Interviewer: What surface does the binder cover?

Designer: The target is a C_GCAxxG_C_C family protein from Syntrophomonadaceae. A nanobody covers its N-terminal loop, the adjoining helix and the end of a neighbouring helix. Every structure and outcome here is computed, and none is measured.

Interviewer: The target sequence is: MDKEILTMDTKRASQIAGEEMKKGRNCCQAVLLAAKEVWGIPVDEHILAAAALMGEGMGAGCVCGALSGIIMASGIRQHYQAHPAGNNLPVILHDAFKNEFGVTCCRAIKNKRTLVEKIGRRGCIQLTERAAAIMVEEWEKGNNANEDFCNSTDT

The starting nanobody is: QVQLQESGGGSVQAGGSLRLSCVASGSSLRFYMMDWYRQAPGKQRELVAGILSSGNTRYGDFVKGRFTISRDNAKNTVYLQMDSLKPEDTAVYYCAASLYLRSGEEITYWGHGTQVTVSS

Numbering is sequential along each chain, and each variant is compared with the best design so far, the reference. Binder L52, in CDR2, rests on target D9 and V38, while E106, in CDR3, touches M8 and pairs with K11. How do L52→F and E106→D change predicted affinity?

Designer: Predicted affinity falls sharply, with no reliable pose. A bulkier ring and a shorter acid arrive together, so neither can be singled out.

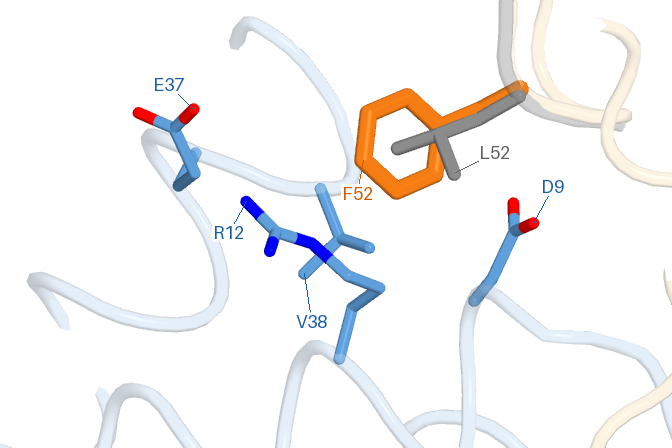
L52→F overlaid on the reference pose near D9, R12 and V38, with the old side chain gray, the new orange and target residues blue. Throughout, dashed lines are the polar contacts of just the one model drawn; the text goes by what most predictions agree on, which may be fewer bonds.

Interviewer: In CDR3, L99 touches target I5, and Y100 lies against L6, M8, T10 and K11, bonding backbone to backbone with L6. Do L99→M and Y100→V make a better or worse predicted binder?

Designer: A much worse one is predicted, without a dependable placement. Valine probably cannot span the tyrosine's patch, though methionine may contribute.

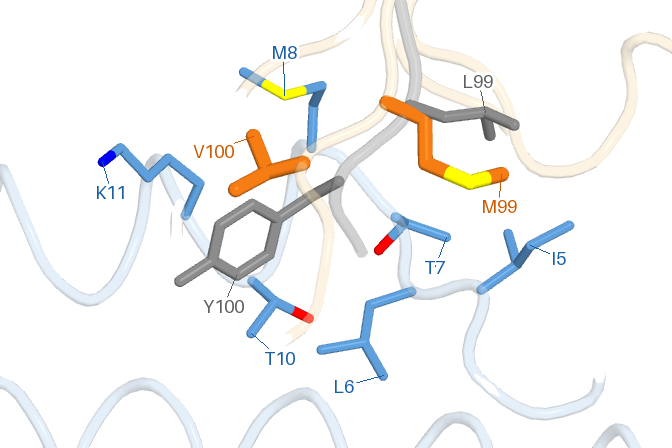
L99→M and Y100→V overlaid on the reference pose near target I5, L6 and M8.

Interviewer: R30, in CDR1, grazes target N144 and E147, and L101, in CDR3, touches I5. Would R30→H and L101→N be expected to raise or lower binding?

Designer: Lower it greatly, the prediction says. The pose becomes uncertain, perhaps because polar asparagine suits isoleucine poorly.

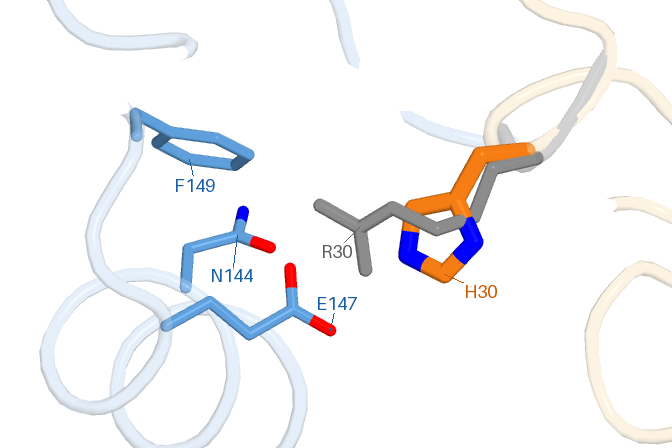
R30→H overlaid on the reference pose near target N144 and E147.

Interviewer: In CDR3, S98 touches target M8. R102 rests on L6, bonds to E4's backbone and forms salt bridges with E4 and E137. What about S98→L and R102→Y?

Designer: Predicted affinity drops steeply, and no convincing pose emerges. Tyrosine cannot supply the charge for those bridges, a plausible cause.

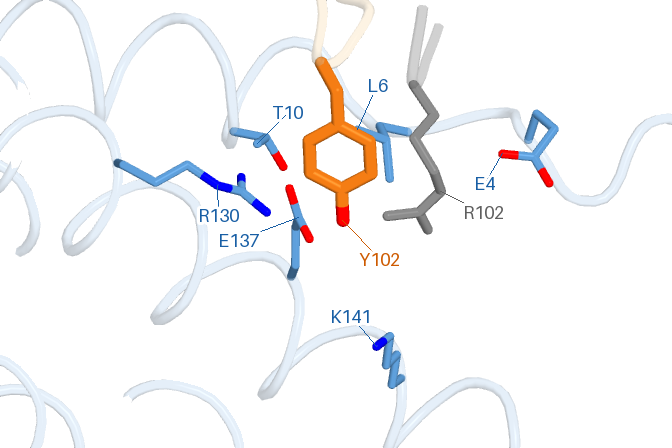
R102→Y overlaid on the reference pose near target E4, L6 and E137.

Interviewer: How do you rate R30→K, beside target E147, with E106→R, at the salt bridge to K11?

Designer: A far weaker binder in the prediction, with no settled pose. Arginine facing lysine probably turns attraction into repulsion.

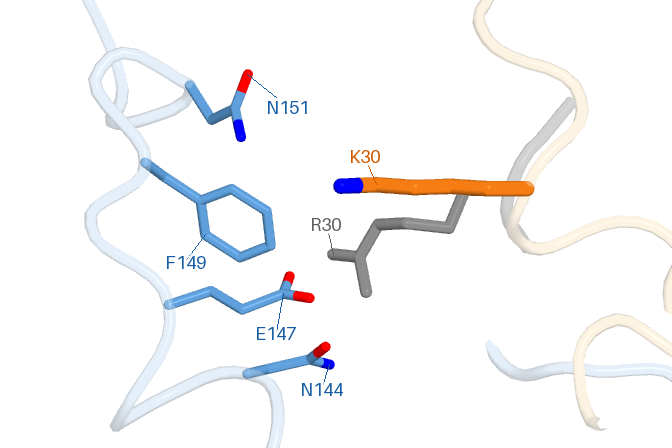
R30→K overlaid on the reference pose near target N144 and E147.

Interviewer: In CDR2, S54 hydrogen-bonds to target D9 and V38's backbone, and R58 sits near the like-charged R12. Which way are S54→N and R58→K expected to move binding?

Designer: Far down, most likely, and the placement is unreliable. Lysine keeps the charge, so I suspect asparagine crowds the serine's niche.

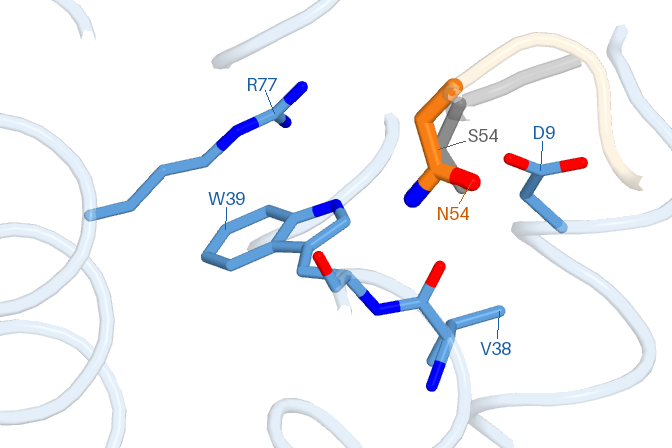
S54→N overlaid on the reference pose near target D9, V38 and W39.

Interviewer: Y32, in CDR1, has no steady contact. N56, in CDR2, touches target W39 and bonds to E37's backbone. What follows from Y32→F and N56→T?

Designer: Predicted affinity holds about steady, so the reference stays. F32 makes no steady contact either, and T56 bonds to the backbone of V38 and G40, apparently an even trade.

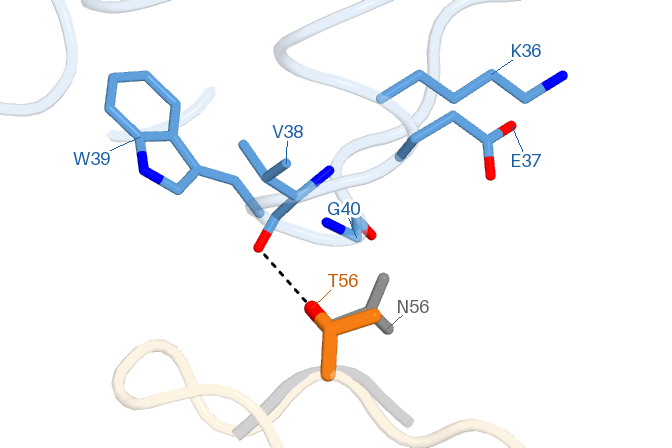
N56→T near target E37, V38, W39 and G40.

Interviewer: M33, in CDR1, touches target M8, and L52 rests on D9 and V38. Is the variant with M33→E and L52→F better, worse or equivalent?

Designer: Better, the prediction says, and it becomes the reference. E33 keeps M8 and forms a salt bridge with R12, despite the acidic D9 nearby. F52 adds packing against R12. Engaging that arginine from two positions may explain the gain.

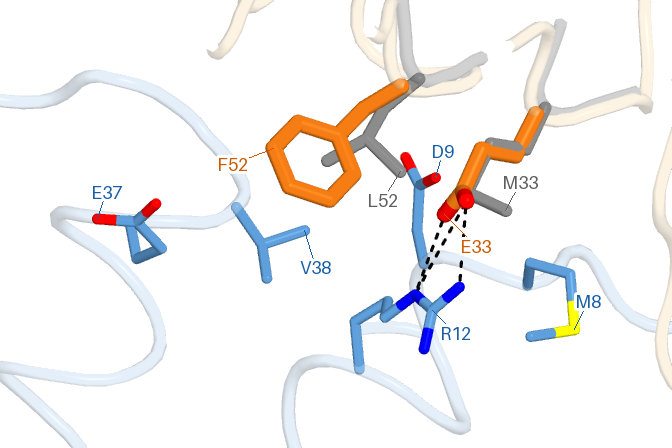
M33→E and L52→F near target M8, D9, R12 and V38.

Interviewer: F31, in CDR1, rests on target T7, and S98 on M8. Would F31→R and S98→K be predicted to raise or lower binding?

Designer: Raise it, most likely, and both carry forward. R31 bonds to I5's backbone, while K98 packs against M8 despite approaching R12. The new bond or lysine's longer hydrocarbon stem could be responsible.

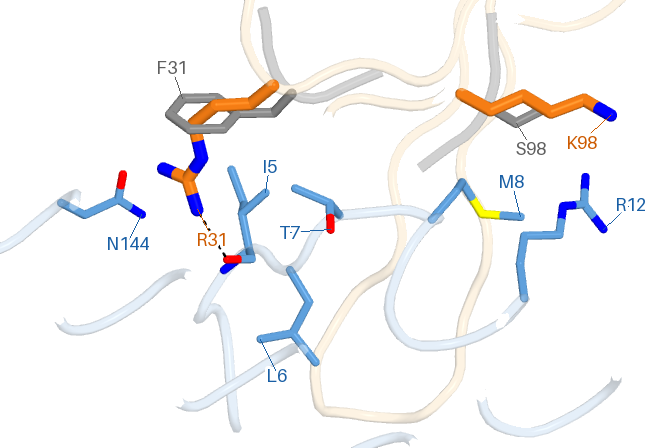
F31→R and S98→K near target I5, T7, M8 and R12.

Interviewer: R30 now pairs with target E147, and R102 still bridges E4 and E137. What do R30→Q and R102→F do?

Designer: Predicted affinity plunges, leaving no trustworthy pose. Both edits remove a positive charge facing acids, which probably matters.

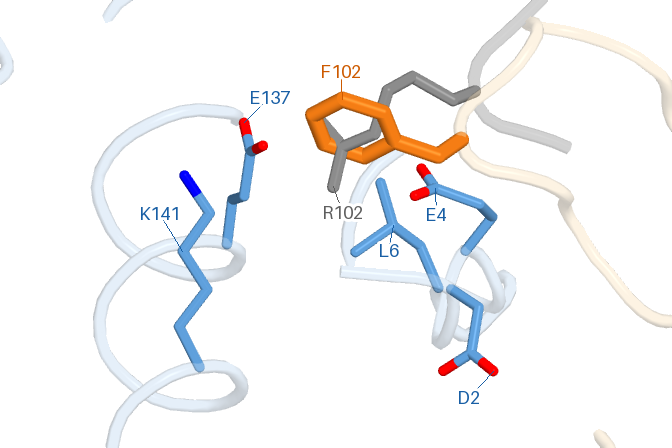
R102→F near target E4, L6 and E137.

Interviewer: S103, in CDR3, only brushes target D2, while E106 touches M8 and pairs with K11. Your verdict on S103→G and E106→D?

Designer: A better predicted binder, and the new reference. G103 makes a backbone bond to K3, and D106 keeps its partners. Binder L101 gains contact with K3, and I107 with I5, so glycine may let the loop settle. D106 and F52 fare poorly together in the starting design, so context evidently matters.

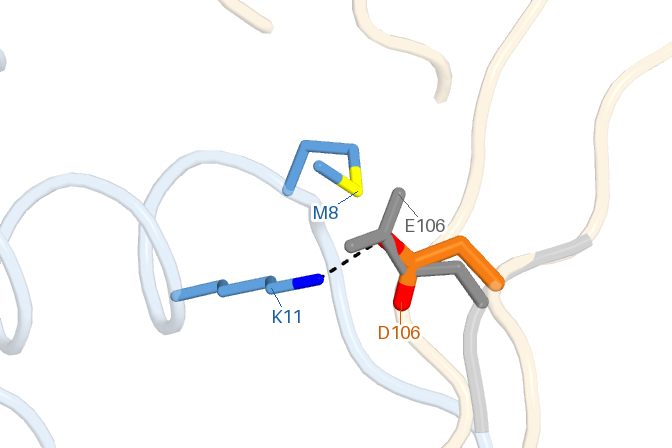
E106→D near target M8 and K11.

Interviewer: N56 bonds to target E37 and touches W39 and G40, and R58 remains near R12. Where do N56→T and R58→Y take predicted binding?

Designer: Much lower, most likely. T56 bonds to the backbone from V38 to G40, while Y58 finds no steady partner. Threonine is tolerated in an earlier variant, which casts suspicion on tyrosine, but the contacts don't explain the loss.

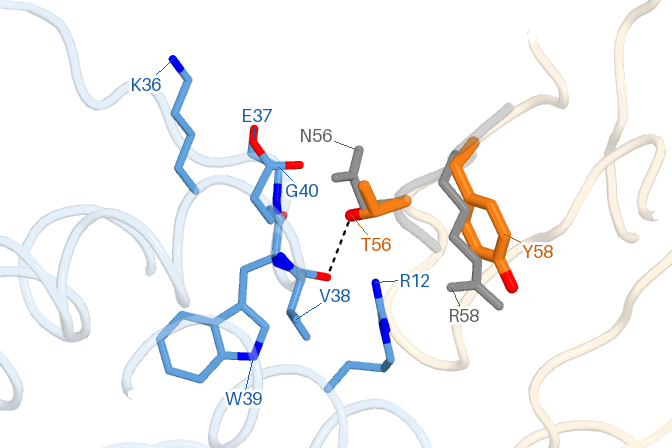
N56→T and R58→Y near target R12, E37, V38 and W39.

Interviewer: F52 covers target D9, R12 and V38. S54 bonds to D9 and V38 and touches W39. What is the effect of F52→V and S54→V?

Designer: Predicted affinity falls heavily, with no credible pose. Losing both a broad ring and a small polar side chain probably loosens CDR2.

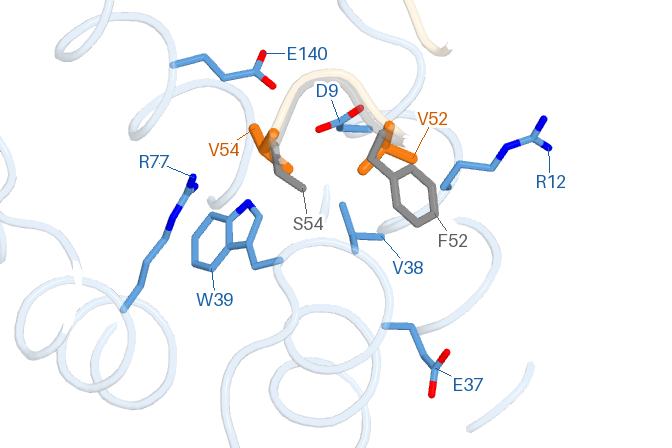
F52→V and S54→V overlaid on the reference pose near target D9, R12 and V38.

Interviewer: Beside that ring, S53 touches target T7 and bonds to D9 through its backbone. Better or worse with F52→P and S53→G?

Designer: Far worse, by prediction. P52 reaches only D9, and G53 has no steady contact. Bonds gained by binder R31 and S54 apparently cannot repay the lost packing.

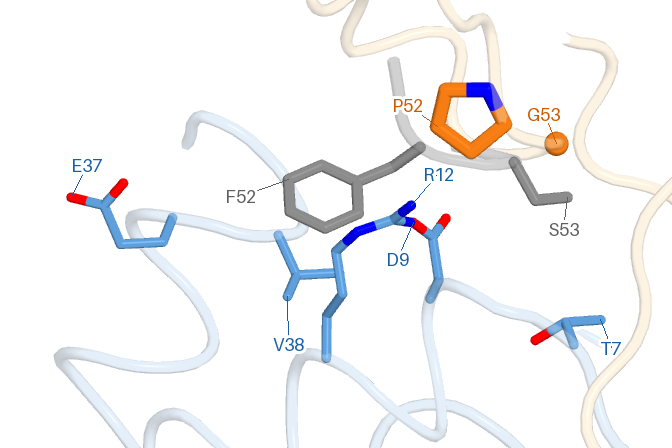
F52→P and S53→G near target T7, D9, R12 and V38.

Interviewer: With F52 on that same patch and N56 bonded to target E37, would F52→S and N56→I be expected to raise or lower binding?

Designer: They are predicted to lower it substantially. S52 scarcely reaches D9, and I56 keeps W39 but cannot make asparagine's side-chain bond. The neighbouring serines also rearrange their bonds, suggesting CDR2 slips.

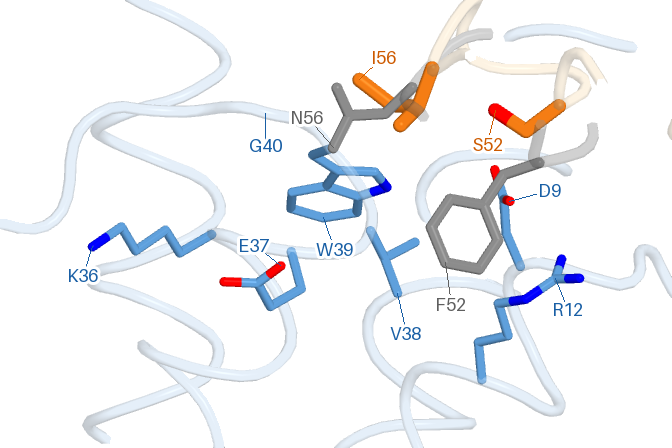
F52→S and N56→I near target D9, R12, E37 and W39.

Interviewer: L99 rests on target I5, and L101 now on K3. How does computed affinity respond to L99→D and L101→I?

Designer: Predicted affinity declines severely, and the pose is in doubt. A charge against greasy I5 is probably costly, though isoleucine's branching could also interfere.

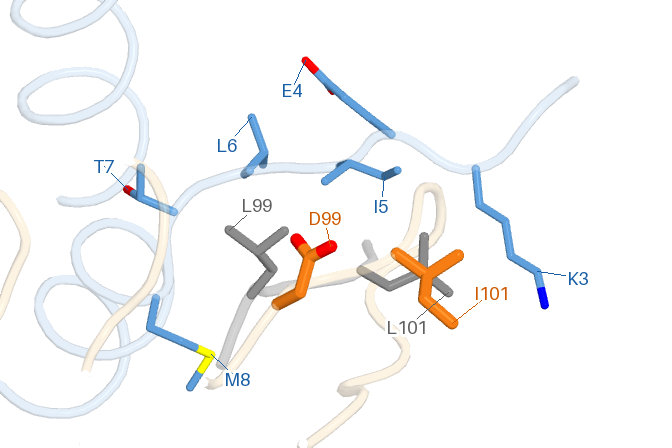
L99→D and L101→I overlaid on the reference pose near target K3 and I5.

Interviewer: With L99 on target I5 and G103 bonded to K3, how do you rate L99→Q and G103→D?

Designer: A worse predicted binder. Both contacts survive and binder R31 gains a bond to N144, but I107 leaves I5. Thinner hydrophobic cover there may be the cost.

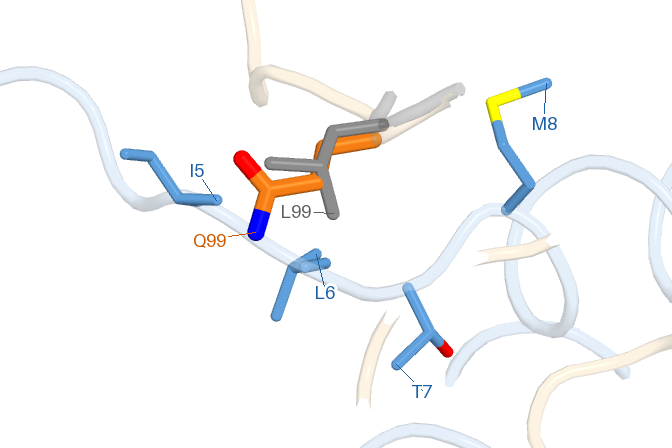
L99→Q near target I5, L6, T7 and M8.

Interviewer: Which design comes out best?

Designer: The one carrying F31→R, M33→E, L52→F, S98→K, S103→G and E106→D. It has a confident modelled interface and is predicted to bind far better than the start.

Its sequence is: QVQLQESGGGSVQAGGSLRLSCVASGSSLRRYEMDWYRQAPGKQRELVAGIFSSGNTRYGDFVKGRFTISRDNAKNTVYLQMDSLKPEDTAVYYCAAKLYLRGGEDITYWGHGTQVTVSS

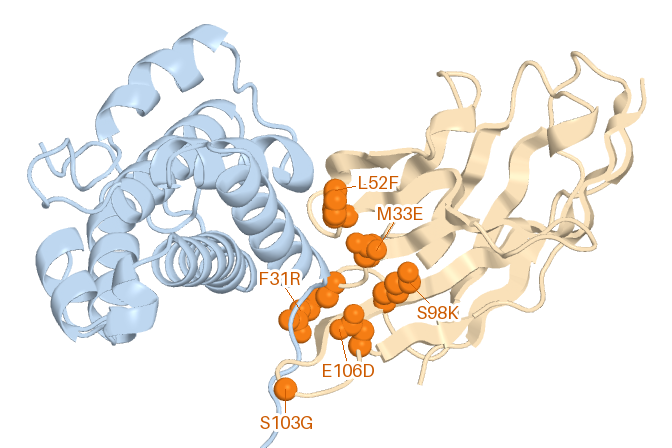
The final complex, target pale blue and binder pale orange, with changed side chains as orange spheres.

Interviewer: What does this target want from a binder?

Designer: The predictions favor a CDR3 lying along the target's N-terminal stretch: hydrophobic L99 and I107 on I5, L101 and flexible G103 at K3, aromatic Y100 across L6 to K11, and K98 on M8. They favor matched charges, with binder R102 facing E4 and E137, an acid at 106 facing K11, and E33 facing R12. CDR2 does best with a ring at 52, serines at 53 and 54 beside target D9, and a small polar residue at 56.

They disfavor shrinking 52 or 100, enlarging 54, making 99 polar, neutralizing 102 and reversing the charge at 106. Replacing R30 or R58 also accompanies predicted losses. Since all edits come in pairs, each single-position preference remains an inference.